Target, a DUF433 domain-containing protein from Myxococcia: MSGLPPVRVMHPHIELKAEDGAPFVRGTRIAVRRLYAWHKGGTSVETLLRRYPTLGPARLFDALAFAYDNLDLVEADLARERSLLAETDPDRPPAPMKQAKLPF

Starting antibody Fv: VH: QVQLVQSGAEVKKPGSSVKVSCKASGGTGFGPNVVVSWVRQAPGQGLEWMGGILPSKGTTNYAQKFQGRVTITADESTSTAYMELSSLRSEDTAVYYCARQGTTVFVPVWGQGTTVTVSS VL: DIQMTQSPSSVSTSVGDRVTITCRASQDIYDFLAWYQQKPGKAPKLLIYDADNLRSGVPSRFSGSGSGTDFTLTISTLQPEDFATYYCQQQQSSPTTFGGGTKVDIK

Modelled complex:
Amino acid sequence: MSGLPPVRVMHPHIELKAEDGAPFVRGTRIAVRRLYAWHKGGTSVETLLRRYPTLGPARLFDALAFAYDNLDLVEADLARERSLLAETDPDRPPAPMKQAKLPF
Amino acid sequence: QVQLVQSGAEVKKPGSSVKVSCKASGGTGFGPNVVVSWVRQAPGQGLEWMGGILPSKGTTNYAQKFQGRVTITADESTSTAYMELSSLRSEDTAVYYCARQGTTVFVPVWGQGTTVTVSS
Amino acid sequence: DIQMTQSPSSVSTSVGDRVTITCRASQDIYDFLAWYQQKPGKAPKLLIYDADNLRSGVPSRFSGSGSGTDFTLTISTLQPEDFATYYCQQQQSSPTTFGGGTKVDIK
């Protein structure tokens, strides 16, 4: 068992990782928690699409919608990431990482 | 803060096996949501991933090159992972590293390395 | 498997110079790329993860950029302690794979 809250609403482009239950975009390693955290932190959809040009708007919007349909799950996944990161990089700012800044 | 300590250097004959240990201290050890990987480096060469384990579930994944010769195990109760490489050849002479990272975050912590020398 | 092509394989340069190292992935790895520094006899040391996130304690002269297939590590003002070999690693797909390395020598 992953220890995460159960999925309330499934979405067609989202899959749960077998090893830890984390929701991610099907066919990729892009976690829903990452897209949600960046978007909640002010990163525009246009900027996210530029960072992940092969992702496409359908999968991006589905990931964001999944997060808002399953907030308890996605927030728990973020908290888990923060706890694991604190064991290896304790001085790093919390996810969602850098404010709206993406590599070019 | 988690640290990884590996077993000491080994000198082995061709055809034998070696088992290297990797013990975690601090953090959650090898509890849920961590992965332990093994990476080797032959003298003067680059880094080569051999395989990894999810200790909480026992799930392993091996690079095709090592499939059939490598066995990776872990003991959550002692926070120790093991890599065993069988049918050793001289080209297996390398430094063997363990690395621990989260399943949700890819910030690995590396062990100090274990030198394995295969010679007659 | 995803091939990582790292260049240059070596560079000789002076303290204070800007050093740029590139990695190219054979297919889209989004931003799942790490940069390591390795000195002789030591384990690799993580500098940057997820393409552009500087690990705490790593000097700010190190930076990473890129996404998709093309990635760059930059050392803005080379210091004597930066004399090392640098590796990239993709973490998008199993098996995780490394670039061939870039040896940075101070001349």

Residues are numbered sequentially along each chain; those marked heavy or light belong to the antibody, and all others to the target. The site combined a largely basic region (R29, I30, R33, R34, R51, Y52), an acidic loop (E19, D20), and a helix bearing L84, L85, E87 and T88, followed by a loop with D89 and R92. The light chain covered most of the basic region and the loop after the helix, while the heavy chain met the helix and the acidic loop. Nothing was assayed: all structures and effects on binding are a model's predictions.

Heavy T104Q was predicted to bind more weakly than the starting design, the initial incumbent. Like threonine, this CDR-H3 glutamine lay against R33 and hydrogen-bonded to it through the backbone, and heavy V105 gained contact with E81. These contacts did not explain the decline.

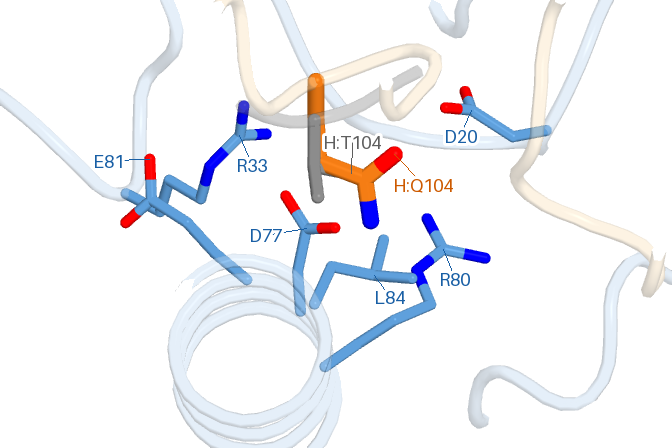
Heavy T104Q near R33, R80 and E81, with the old side chain gray, the new one orange and target residues blue. In every panel, a dashed line is a polar contact in that particular model; the text counts only contacts that most of the models share.

Heavy T104Y left predicted binding about the same and was not kept. The ring spread across D20, R33, R80, E81 and L84 and hydrogen-bonded to R80. Backbone hydrogen bonds from this position to R33 and from heavy T103 to K17 disappeared, perhaps cancelling the benefit of broader packing.

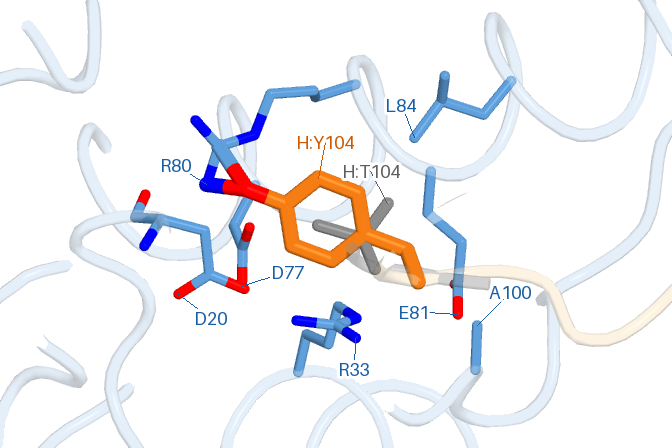
Heavy T104Y with D20, R33, R80, E81 and L84.

Heavy L54F, in CDR-H2, was predicted to be tolerated without benefit, and the incumbent stood. Either side chain rested against E19, so the ring found no new partner. Heavy T103 lost its bond to K17, and light Q92 its contact with R29.

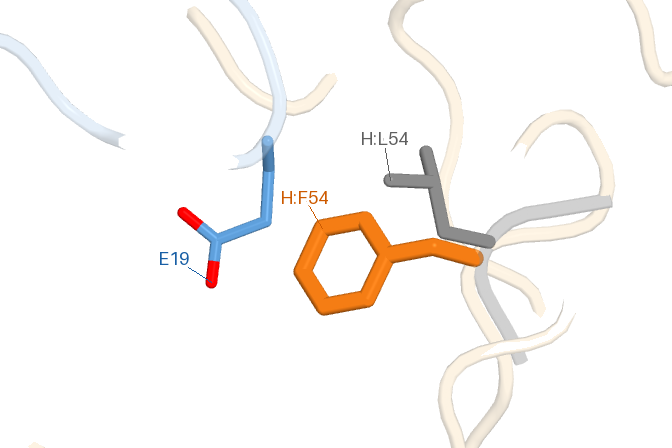
Heavy L54F beside E19.

Light Y30R was a far poorer predicted binder. The CDR-L1 tyrosine had nestled against T28, I30 and Y52, whereas the mutant could not be placed reliably on the target. Exchanging an aromatic ring for a positive charge plausibly suited this arginine-rich region badly.

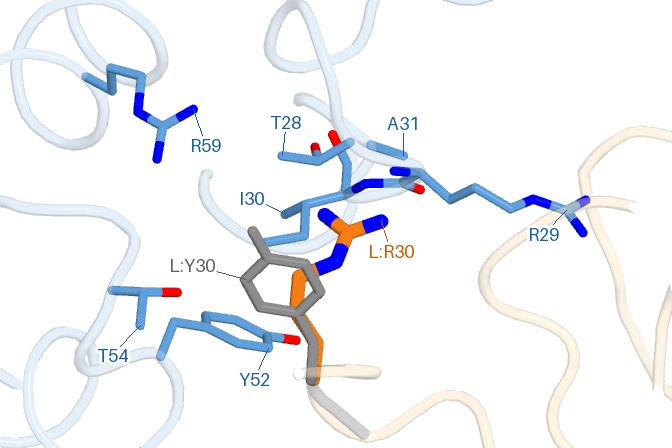
Light Y30R laid onto the incumbent's pose, with T28, R29, I30 and Y52.

Heavy G102Y + heavy T104Q was predicted to bind more tightly and became the incumbent. Glycine had only grazed L84; tyrosine lay against L84 and E87 and hydrogen-bonded to the latter. The glutamine contacted D20, R33, R80 and L84, while heavy T28 lost its packing with E87 and heavy N33 its hold on R80. Since heavy T104Q alone had been unfavorable, the gain probably came from the tyrosine filling space beside the helix, possibly in cooperation with the glutamine.

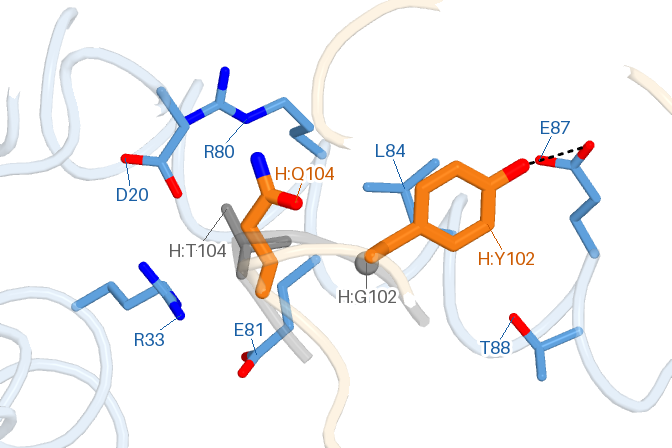
Heavy G102Y + heavy T104Q with D20, R33, R80, L84 and E87.

With light Q92L, predicted binding was much weaker than for the new incumbent. The CDR-L3 glutamine had hydrogen-bonded to the backbone of R29. Leucine still touched R29 but could bond only through its own backbone, and light Y30 lost contact with T28. The polar side chain may have helped seat the light chain, although contacts were also gained elsewhere.

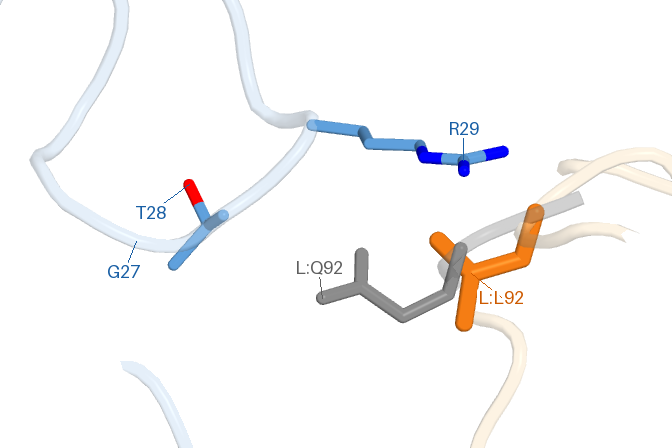
Light Q92L with G27, T28 and R29.

Heavy Q104D + light D28S was predicted to be damaging. The new aspartate traded packing with D20, R33, R80 and L84 for contact with F24 and a backbone hydrogen bond to R33. In CDR-L1, serine scarcely reached T54, giving up a hydrogen bond. Heavy-chain contacts with A18, E19 and D20 were also disturbed, and neither mutation could be blamed alone.

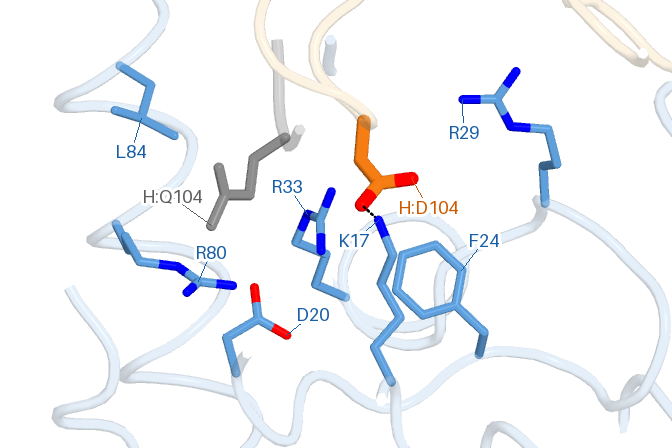
Heavy Q104D with D20, F24, R33, R80 and L84.

Heavy N33M, in CDR-H1, made no appreciable difference to predicted binding and was not retained. Asparagine had made only glancing contacts, whereas methionine reached D20, R80 and L84. Heavy Q104 meanwhile lost its packing with D20 and R80, suggesting that one residue simply took over from another.

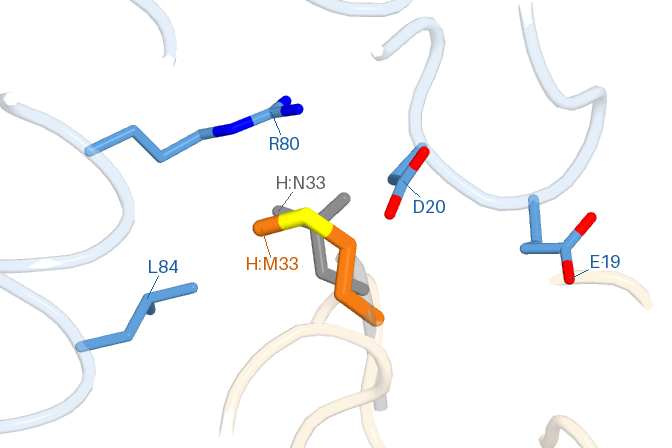
Heavy N33M with E19, D20, R80 and L84.

Light Q92G was a poorer predicted binder. Glycine lost the hydrogen bond to the R29 backbone, and heavy F106 also parted from R29. Both replacements thus pointed to a role for the glutamine amide; leucine may have cost more because it also put nonpolar bulk beside a polar backbone.

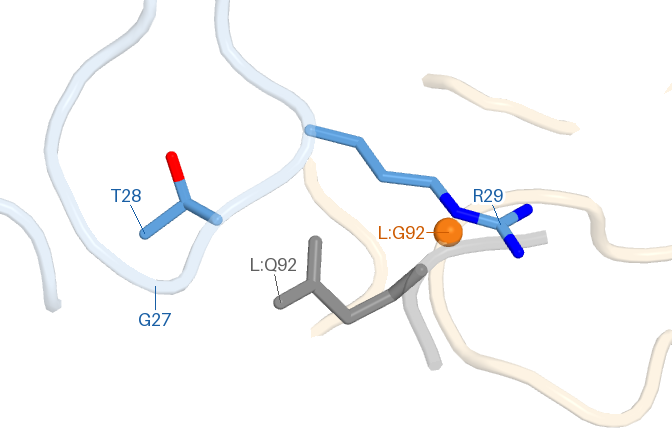
Light Q92G with G27, T28 and R29.

Light Y30S was predicted to bind far more weakly. Serine kept contact with Y52 but could not reach T28 or I30. Because a small neutral residue was also very costly, loss of the ring's packing seemed a better shared explanation than arginine's charge alone.

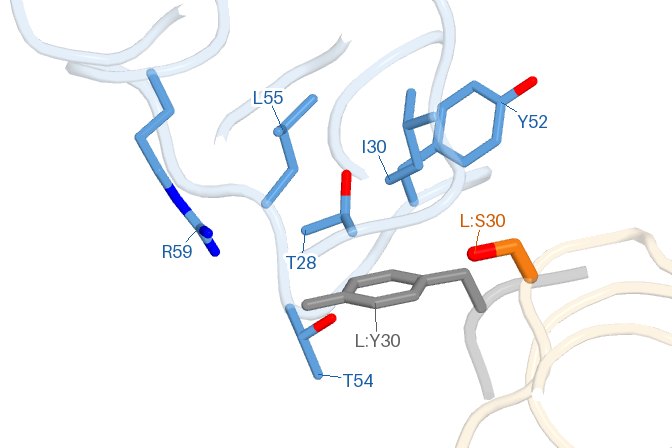
Light Y30S with T28, I30 and Y52.

Heavy T103V was predicted to be advantageous and joined the incumbent. Replacing the hydroxyl with a methyl group exchanged a hydrogen bond to D20 for packing against E19 and D20, while neighboring heavy Q104 now hydrogen-bonded to D20. The acidic loop thus appeared to gain packing without losing a polar partner.

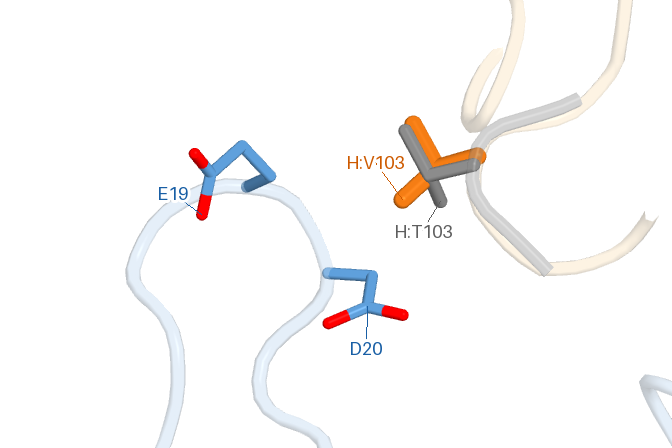
Heavy T103V beside E19 and D20.

Predicted binding was stronger with heavy F106R, which was carried forward. The CDR-H3 phenylalanine had no persistent target contact in the incumbent, and arginine sat near R34, a like-charge pairing that could not explain the gain. The benefit may have been indirect, as heavy V105 gained contact with T88 and light N53 a hydrogen bond to R92.

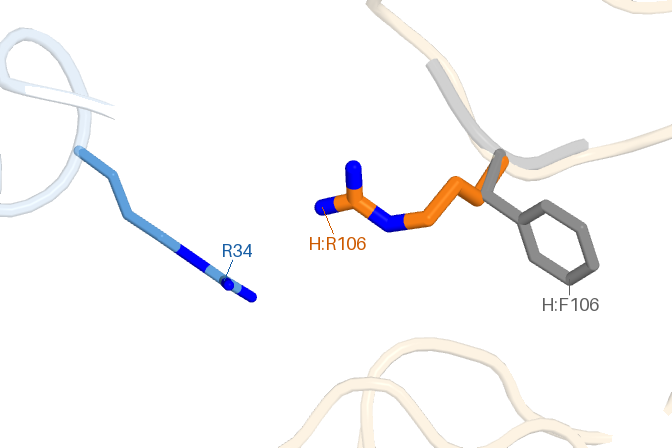
Heavy F106R near R34.

Light F32W, in CDR-L1, was predicted to be severely damaging. Tryptophan met R29 and I30 as phenylalanine had, but the antibody shifted on the target, and packing was lost between heavy Q104 and R33 and between light D28 and T54. The larger ring probably did not fit the existing arrangement.

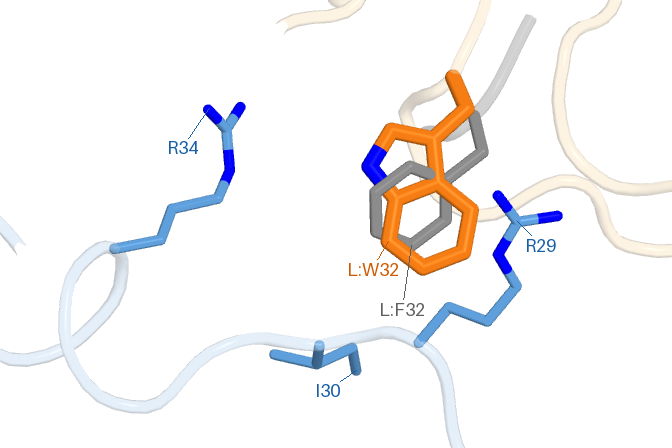
Light F32W with R29, I30 and R34.

Light D28Y + light D52K gave a much poorer predicted binder. Tyrosine lay against P53 and T54 but lacked the hydrogen bond to T54. In CDR-L2, lysine abolished a salt bridge with R51 and found no lasting partner. Charge reversal beside an arginine was a plausible cause, but the two mutations were not tested separately.

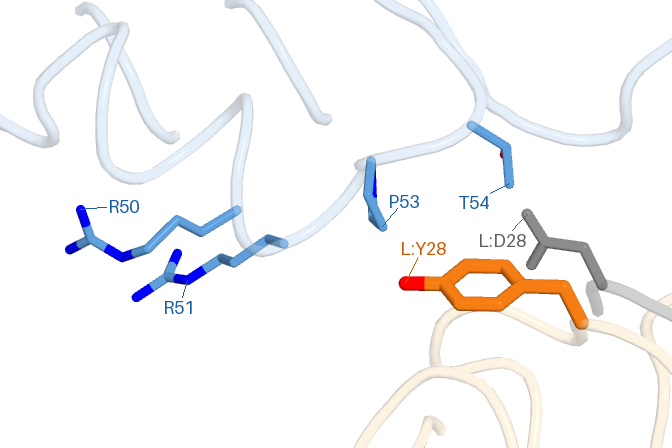
Light D28Y with R51, P53 and T54.

Heavy V105T + light Y30T was predicted to bind much more weakly, and no dependable model of the complex emerged. Valine had contacted L84, L85 and T88, and tyrosine T28, I30 and Y52. Given the earlier replacements of light Y30, losing that ring may have sufficed, leaving the effect of heavy V105T unresolved.

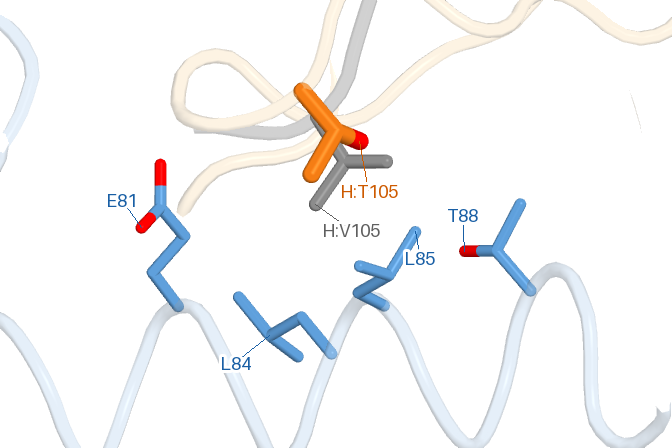
Heavy V105T laid onto the incumbent's pose, with E81, L84, L85 and T88.

The best design overall, a far better predicted binder than the start, carried heavy G102Y + heavy T103V + heavy T104Q + heavy F106R: VH: QVQLVQSGAEVKKPGSSVKVSCKASGGTGFGPNVVVSWVRQAPGQGLEWMGGILPSKGTTNYAQKFQGRVTITADESTSTAYMELSSLRSEDTAVYYCARQYVQVRVPVWGQGTTVTVSS VL: DIQMTQSPSSVSTSVGDRVTITCRASQDIYDFLAWYQQKPGKAPKLLIYDADNLRSGVPSRFSGSGSGTDFTLTISTLQPEDFATYYCQQQQSSPTTFGGGTKVDIK

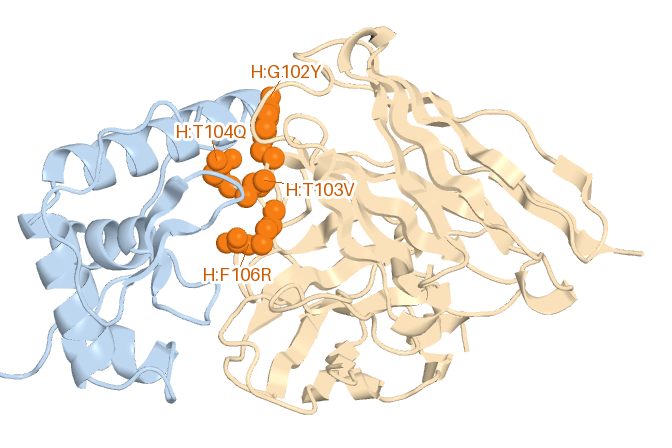
The final complex, with the target pale blue, the antibody pale orange and the mutated side chains as orange spheres.

For this target, the predictions favored a CDR-H3 that packed against both the helix and the acidic loop: tyrosine at heavy 102 against L84 and E87, and valine at heavy 103 against E19 and D20, with heavy V105 and heavy V107 retained along the helix. Glutamine at heavy 104 supplied a hydrogen bond to D20 in that setting but was unfavorable alone. Arginine was preferred to phenylalanine at heavy 106, for unclear reasons. Extra bulk at heavy 33, 54 or 104 brought no predicted gain by itself.

On the light chain, the predictions favored keeping tyrosine at light 30 and phenylalanine at light 32 against the T28–I30 loop, and glutamine at light 92. Acidic light D31, light D50 and light D52 complemented R34 and R51, while light D28 hydrogen-bonded to T54. The changes to avoid were removing the ring at light 30, enlarging it at light 32, dropping the amide at light 92 and, on the evidence of paired mutations only, replacing the aspartate at light 28 or light 52.